The target is a STAS domain-containing protein from Limnobacter.

Target sequence: MITLDEKDNVLQAQVQAKVIDAKTAGLVRETLMEHVPRCRRFILDLQLCQLVDSGGLAGVVMLLKGMNANQCELVLCNLNKPVTSLFQLTRMDRLFKIEADVPAAQAYFKAQA

Starting nanobody, numbered sequentially along the chain like the target: QVQLQESGGGLVQPGGSLRLSCAASGSLSSLNVMGWYRQTPGNQRELVATITSGGRPEYADSLKGRFTISRENAENTVYLQMNSLKPEDTAIYYCKYEQLLALGVFGEYWGQGTQVTVSS

Co-folded model of the target and the binder:
Amino acid sequence: MITLDEKDNVLQAQVQAKVIDAKTAGLVRETLMEHVPRCRRFILDLQLCQLVDSGGLAGVVMLLKGMNANQCELVLCNLNKPVTSLFQLTRMDRLFKIEADVPAAQAYFKAQA
Amino acid sequence: QVQLQESGGGLVQPGGSLRLSCAASGSLSSLNVMGWYRQTPGNQRELVATITSGGRPEYADSLKGRFTISRENAENTVYLQMNSLKPEDTAIYYCKYEQLLALGVFGEYWGQGTQVTVSS
């Protein structure tokens, strides 16, 4: 499922699935968007994720679209090599803010405050 | 499908400032990157700055601190504030708009360019 931790007006979500497919990405989007507009800063932690399929990638792109439309910021972190390569090959790194890990994502938001 | 309207160029003395603006219209998406590139005769266009629709800027390393990119999403307009201008900043400045069309595929649109001349 999805584990949530809210701290300093940043909602951190860890995806508990090894594969992010369209269904999982949809659930992530529904879960995070429930906190809009109260929360405007989100960390999506993919530490447990081994693979993102094409439906999953499309769903994560739809999440970003929703975040941008609502003046929210989304940072991804803990992408493994295959997932990082997917984002690079599809040029999604042009649109997403990606940090190495949760502390780096938190530091990114603190530097902006 | 996407039209870009640039303005703000001109002649300025060394040390002066200019503010460029570029308004996008047409079939726009919230998944986009806007930016500024510049070109001198005989050279390729070079990156100046970009900014995502989420507000994340990037700059060419040599221009950090002198140039600031910003955007107003309600009007789909990007701005480039250029301070401490030098003769070497003389170029045609082009607005660029990129939007996601499909995974791995971006549509690119360019403005007509605006001349910036820095000279005594």

Every structure and outcome here is a computed prediction of the interface, not a laboratory measurement.

In the starting design, the first baseline, binder R56 in CDR2 hydrogen-bonds to the backbone of target R94 and rests against K97, while L101 and E108 in CDR3 make no lasting contact. What do R56W, L101I and E108D do together?

Result: The design ranks about the same, so the baseline stays. W56 lies against target F96 and K97, perhaps making up for the lost hydrogen bond. The other two new residues make no stable contact.

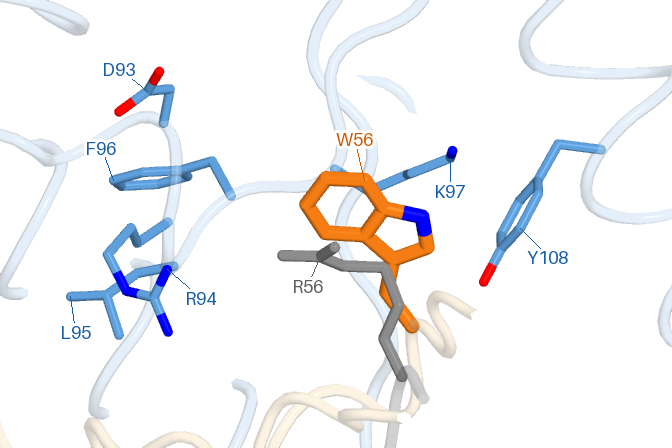
R56W near target R94, F96 and K97, with the old side chain gray, the new one orange and target residues blue. Dashes in these pictures mark polar contacts in a single prediction; the discussion ignores those that don't recur across predictions.

Binder T52 in CDR2 only grazes target R94, and R56 contacts R94 and K97. How does a design with T52N and R56K compare?

Result: It is predicted to bind better and becomes the baseline. N52 hydrogen-bonds to the backbone of target R94 and L95 and touches L95, K56 stays against K97, and binder V33 now meets R94. The amide plausibly suits this exposed backbone, though neither mutation is tested alone.

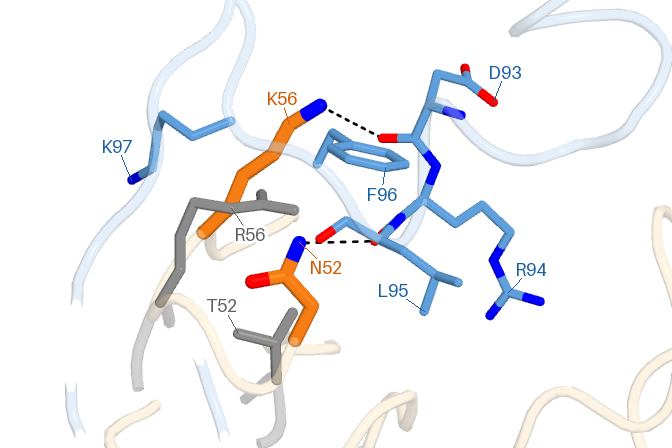
R56K and T52N near target R94, L95 and K97.

Binder N52 holds the backbone of target R94 and L95, and E98 in CDR3 forms a salt bridge with R94. What follows from N52W with E98Q?

Result: The design ranks far worse, with no reliable bound structure. Tryptophan cannot reproduce the amide's bonds and glutamine lacks the charge, so either could be responsible.

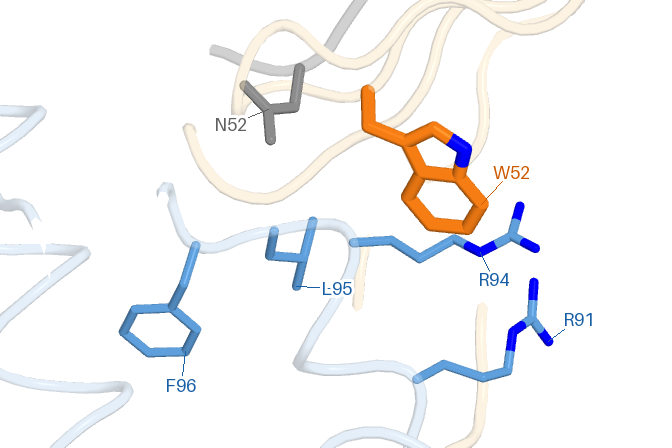
N52W near target R94, L95 and F96.

Binder G104 in CDR3 makes a backbone-to-backbone hydrogen bond with target T90. What does G104R do?

Result: This mutation is expected to hurt and is dropped. R104 leans on target T90, but the hydrogen bond is gone, possibly because it depends on glycine's flexibility.

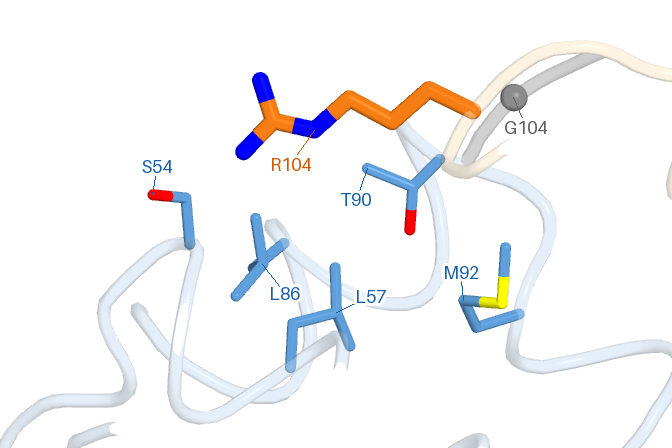
G104R near target L57, L86 and T90.

Binder G104 bonds to target T90, while P57 in CDR2 and E108 have no consistent partner. What happens with P57A, G104R and E108D?

Result: The design is expected to be a stronger binder, and all three mutations enter the baseline. D108 forms a salt bridge with target R91, R104 rests on T90, and A57 stays free. Binder K96 comes near the like-charged R91, and binder S30 loses its backbone bond to target N68. Since G104R alone ranks worse, its companions presumably make the difference. The salt bridge is a candidate, although D108 does not form it in the first design that carries it.

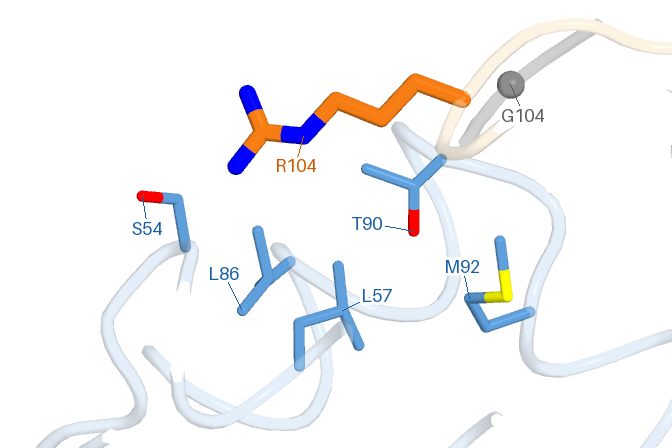
G104R with target L86, T90 and M92.

Binder F106 in CDR3 lies against target R91, M92 and L95. How does F106Q fare?

Result: It is predicted to bind far worse, and no convincing complex emerges. The ring probably covers a nonpolar patch that a polar amide serves poorly.

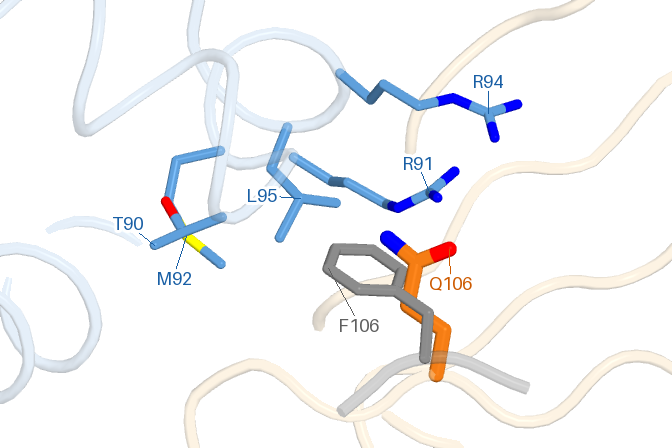
F106Q near target R91, M92 and L95.

Binder L31 in CDR1 touches target L64, K65 and L95. In CDR3, L100 touches target M92 and L95, and L103 touches L57 and A58. What is the effect of L31E, L100F and L103F?

Result: The design ranks far worse. E31 hydrogen-bonds to target N68 but leaves L64, F100 adds R91, and F103 trades A58 for S54. Binder F106 shifts off target L95 toward T90. Charge beside a nonpolar surface and crowding by the rings are both plausible causes.

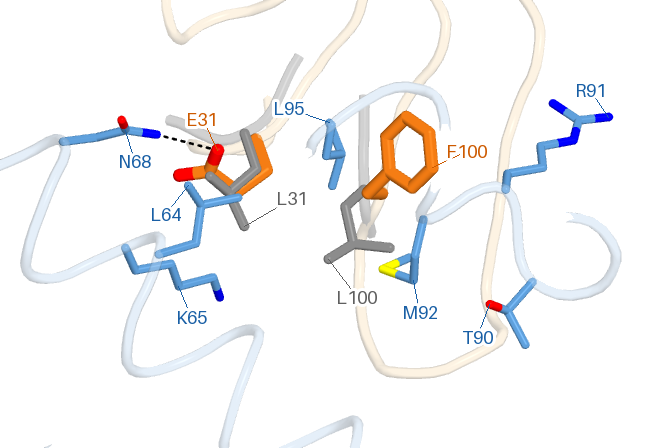
L31E and L100F near target L64, K65, N68, M92 and L95.

Binder N52 hydrogen-bonds to the backbone of target R94 and L95. What does N52F do?

Result: It is expected to hurt greatly, leaving no dependable binding mode. Phenylalanine cannot make these bonds and may be too bulky, which fits the earlier design containing W52.

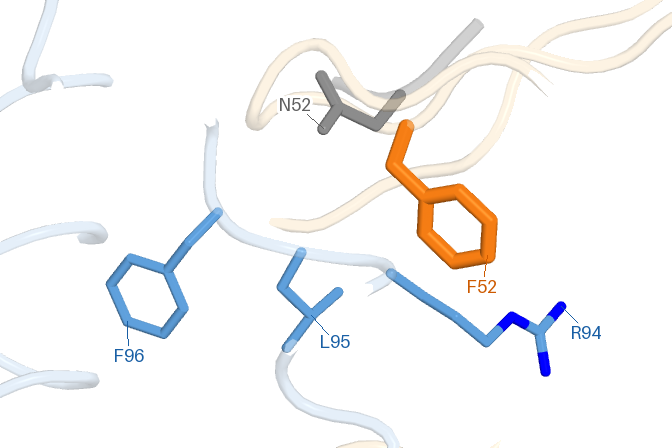
N52F near target R94, L95 and F96.

Binder R104 rests on target T90, and D108 pairs with R91. How do R104Y and D108W compare?

Result: A far weaker binder is expected. Y104 touches target L57 and T90, but W108 finds no partner and binder L103 leaves L57. New backbone bonds, from binder S30 to target N68 and binder G54 to target Y108, apparently cannot offset the lost salt bridge and packing.

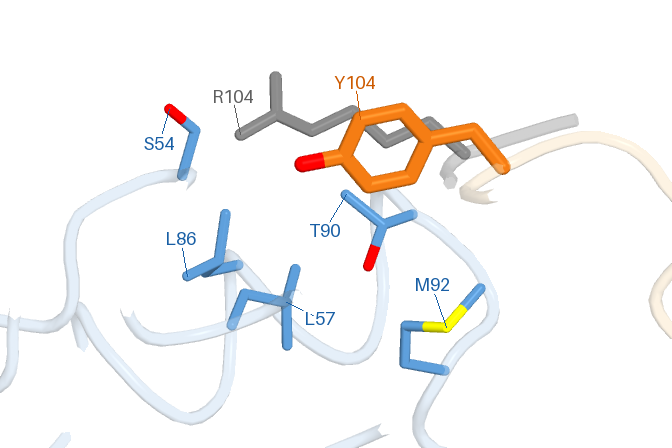
R104Y near target L57, L86 and T90.

Binder L31 sits against target L64, K65 and L95, while S53 in CDR2 brushes N68. What comes of L31S with S53G?

Result: The design ranks far worse and cannot be placed on the target with confidence. Losing leucine's nonpolar bulk is the likelier cause, though glycine could also loosen CDR2.

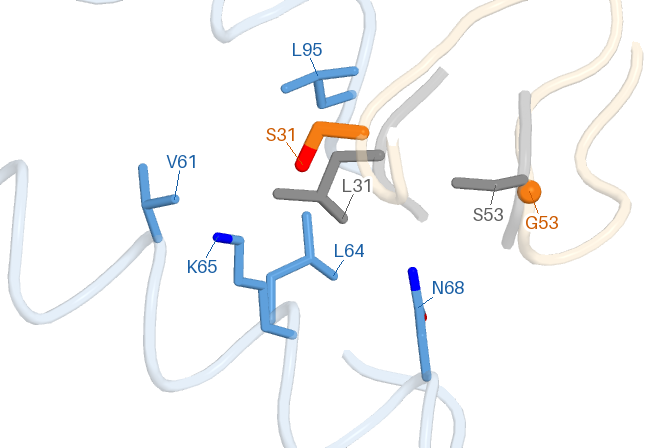
L31S and S53G laid onto the baseline's pose, near target L64, K65 and N68.

Binder S30 in CDR1 makes only light contact with target K65 and N68. What does S30N do?

Result: This mutation is expected to help and joins the baseline. N30 nestles against both target residues, hydrogen-bonds to the backbone of K65, and regains the bond from its own backbone to N68. The longer polar side chain seems to reach a partner that serine cannot.

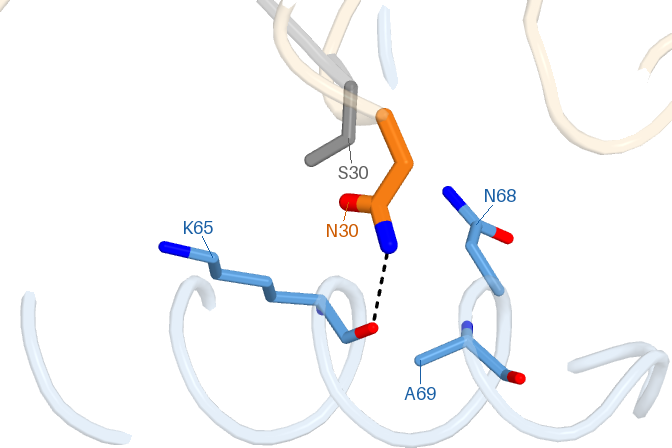
S30N near target K65, N68 and A69.

Binder L31 contacts target L64, K65 and L95. In CDR2, G54 skims target N68 and E73, and K56 lies on K97. What happens with L31S, G54S and K56A?

Result: Predicted binding is far worse, with no settled placement. Both designs containing L31S behave this way, which points to the leucine, but the other mutations may contribute.

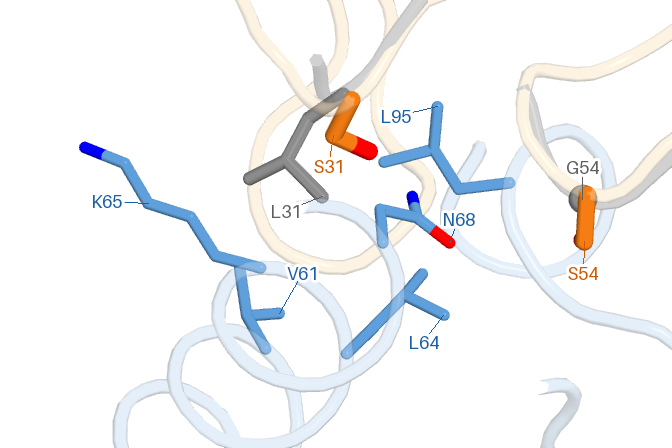
L31S and G54S laid onto the baseline's pose, near target L64, K65 and N68.

Binder L100 and F106 both cover target M92 and L95, and F106 also meets R91. How does L100Y with F106Q fare?

Result: The design ranks worse. Y100 spans target R91, M92 and L95, and Q106 hydrogen-bonds to the backbone of T90. Binder L103 gains target M92, while R104 leaves T90. The setback is milder than with F106Q alone, perhaps because tyrosine covers the vacated patch, though this baseline also has N30.

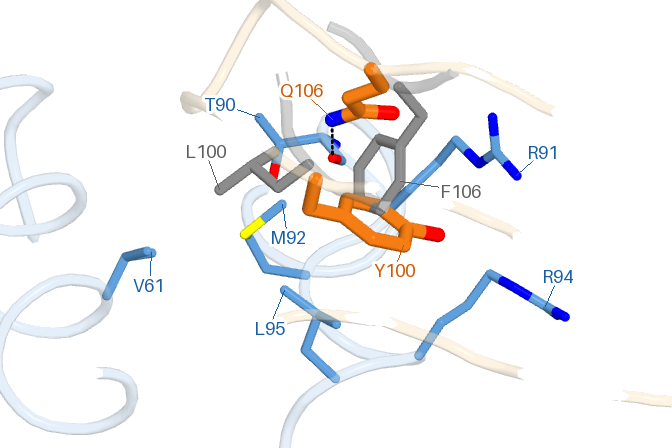
L100Y and F106Q near target T90, R91, M92 and L95.

Binder N30 bonds to target K65 and N68, E98 pairs with R91 and R94, and L103 touches L57 and A58. What do N30I, E98Y and L103G do?

Result: The design is predicted to bind far worse and has no trustworthy bound structure. An amide, a negative charge and a nonpolar side chain disappear at once, so their costs cannot be separated.

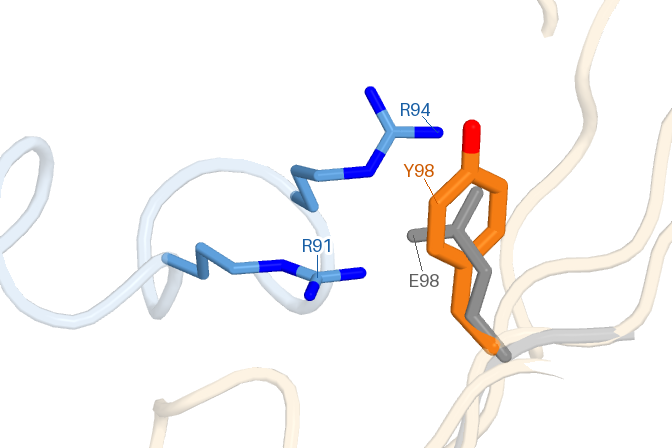
E98Y laid onto the baseline's pose, near target R91 and R94.

Binder N52 bonds to the backbone of target R94 and L95, and L100 rests on M92 and L95. What follows from N52R with L100S?

Result: It ranks far worse, and its position on the target is uncertain. Arginine is another large replacement for N52 and brings positive charge near target R94, while serine probably leaves the nonpolar patch exposed.

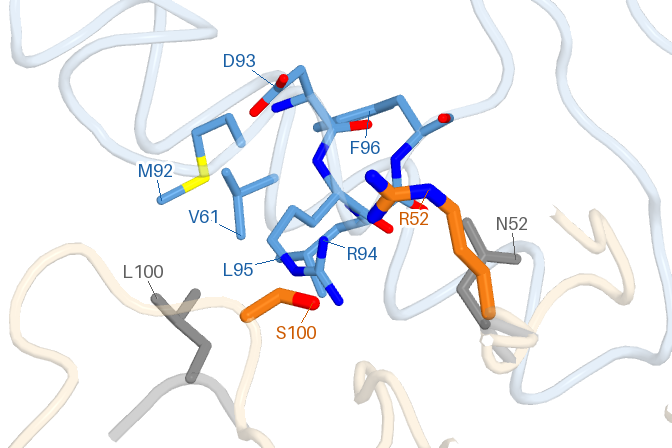
N52R and L100S laid onto the baseline's pose, near target M92, R94 and L95.

Binder S53 lightly touches target N68, and K56 lies against K97. How do S53T and K56Y compare?

Result: The design is predicted to bind better, and both mutations are carried forward. T53 sits more fully against target N68, and Y56 contacts target K97 and Y108. Added packing and the removal of a positive charge beside K97 could both contribute.

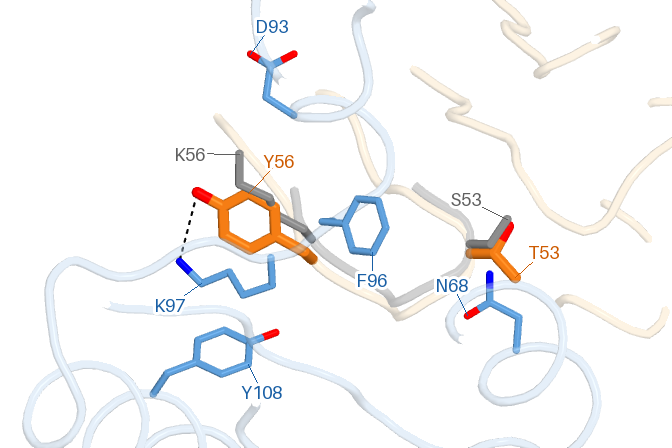
K56Y and S53T near target N68, K97 and Y108.

Binder Y56 lies on target K97 and Y108, and E98 forms salt bridges with R91 and R94. What is the effect of Y56G with E98D?

Result: A far weaker binder is expected, with no well-defined complex. Glycine removes the ring's contacts, and aspartate, though still negative, may be too short to reach the arginines.

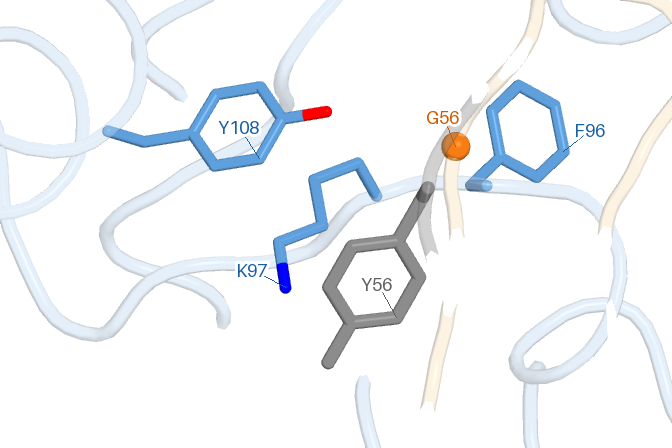
Y56G near target F96, K97 and Y108.

Binder V33 in CDR1 touches target R94, and L103 touches L57 and A58. What do V33L and L103T do?

Result: The design ranks far worse and yields no credible placement. Leucine may crowd target R94, or the smaller, more polar threonine may cover the helix surface poorly.

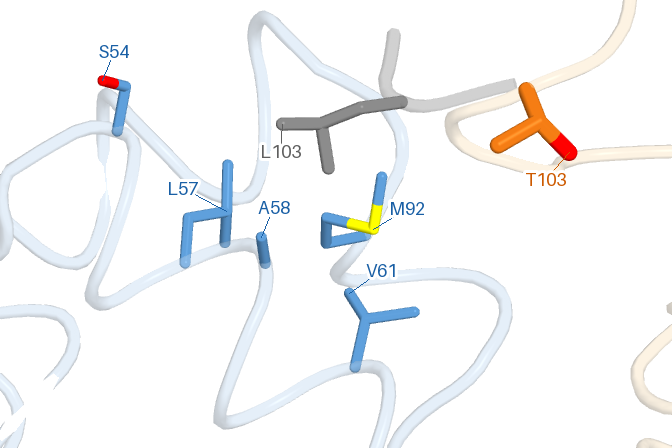
L103T laid onto the baseline's pose, near target L57, A58 and V61.

Binder Y56 rests against target K97 and Y108. How does Y56R fare?

Result: It is expected to hurt, so tyrosine stays. R56 hydrogen-bonds to the backbone of target F96 and still touches K97, but it loses Y108 and puts like charges close together. Those costs probably outweigh the new bond.

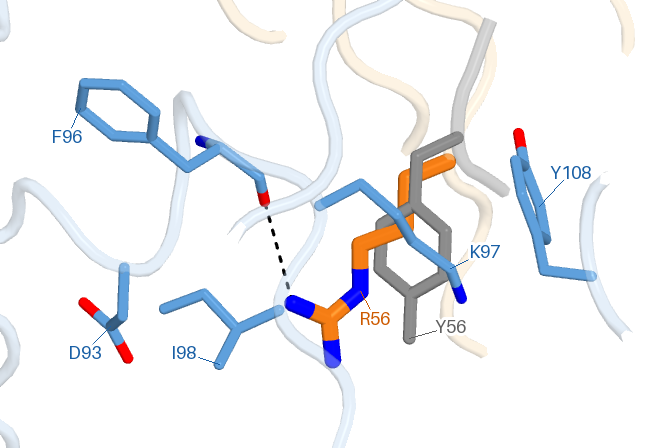
Y56R near target F96, K97 and Y108.

The best design overall carries S30N, T52N, S53T, R56Y, P57A, G104R and E108D. It ranks far better than the start, and its interface is predicted with confidence.

Its sequence: QVQLQESGGGLVQPGGSLRLSCAASGSLSNLNVMGWYRQTPGNQRELVATINTGGYAEYADSLKGRFTISRENAENTVYLQMNSLKPEDTAIYYCKYEQLLALRVFGDYWGQGTQVTVSS

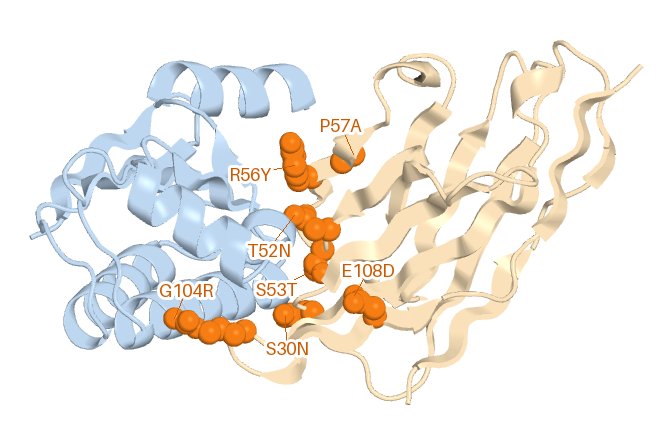
The final complex, with the target pale blue, the binder pale orange and side chains that differ from the start as orange spheres.

The predictions favor a binder that covers this target's nonpolar helix surfaces: L31 against target L64 and K65, L100 against M92 and L95, L103 against L57 and A58, and an aromatic F106 against R91 and L95. They favor acidic side chains facing the target's arginines, with binder E98 reaching R91 and R94, D108 reaching R91, and E58 pairing with R94. Small amides suit the exposed backbone, with binder N30 at target K65 and N52 at R94 and L95. Binder Y56 suits target K97 and Y108, with T53 and V33 adding contact at target N68 and R94.

The predictions argue against bulky residues at binder position 52, glutamine at 106 and arginine in place of Y56. Designs that shrink the interface leucines or replace E98 also rank far worse, although those mutations are only ever tested alongside others. Binder R104 appears only in a favorable combination and is expected to hurt when introduced alone.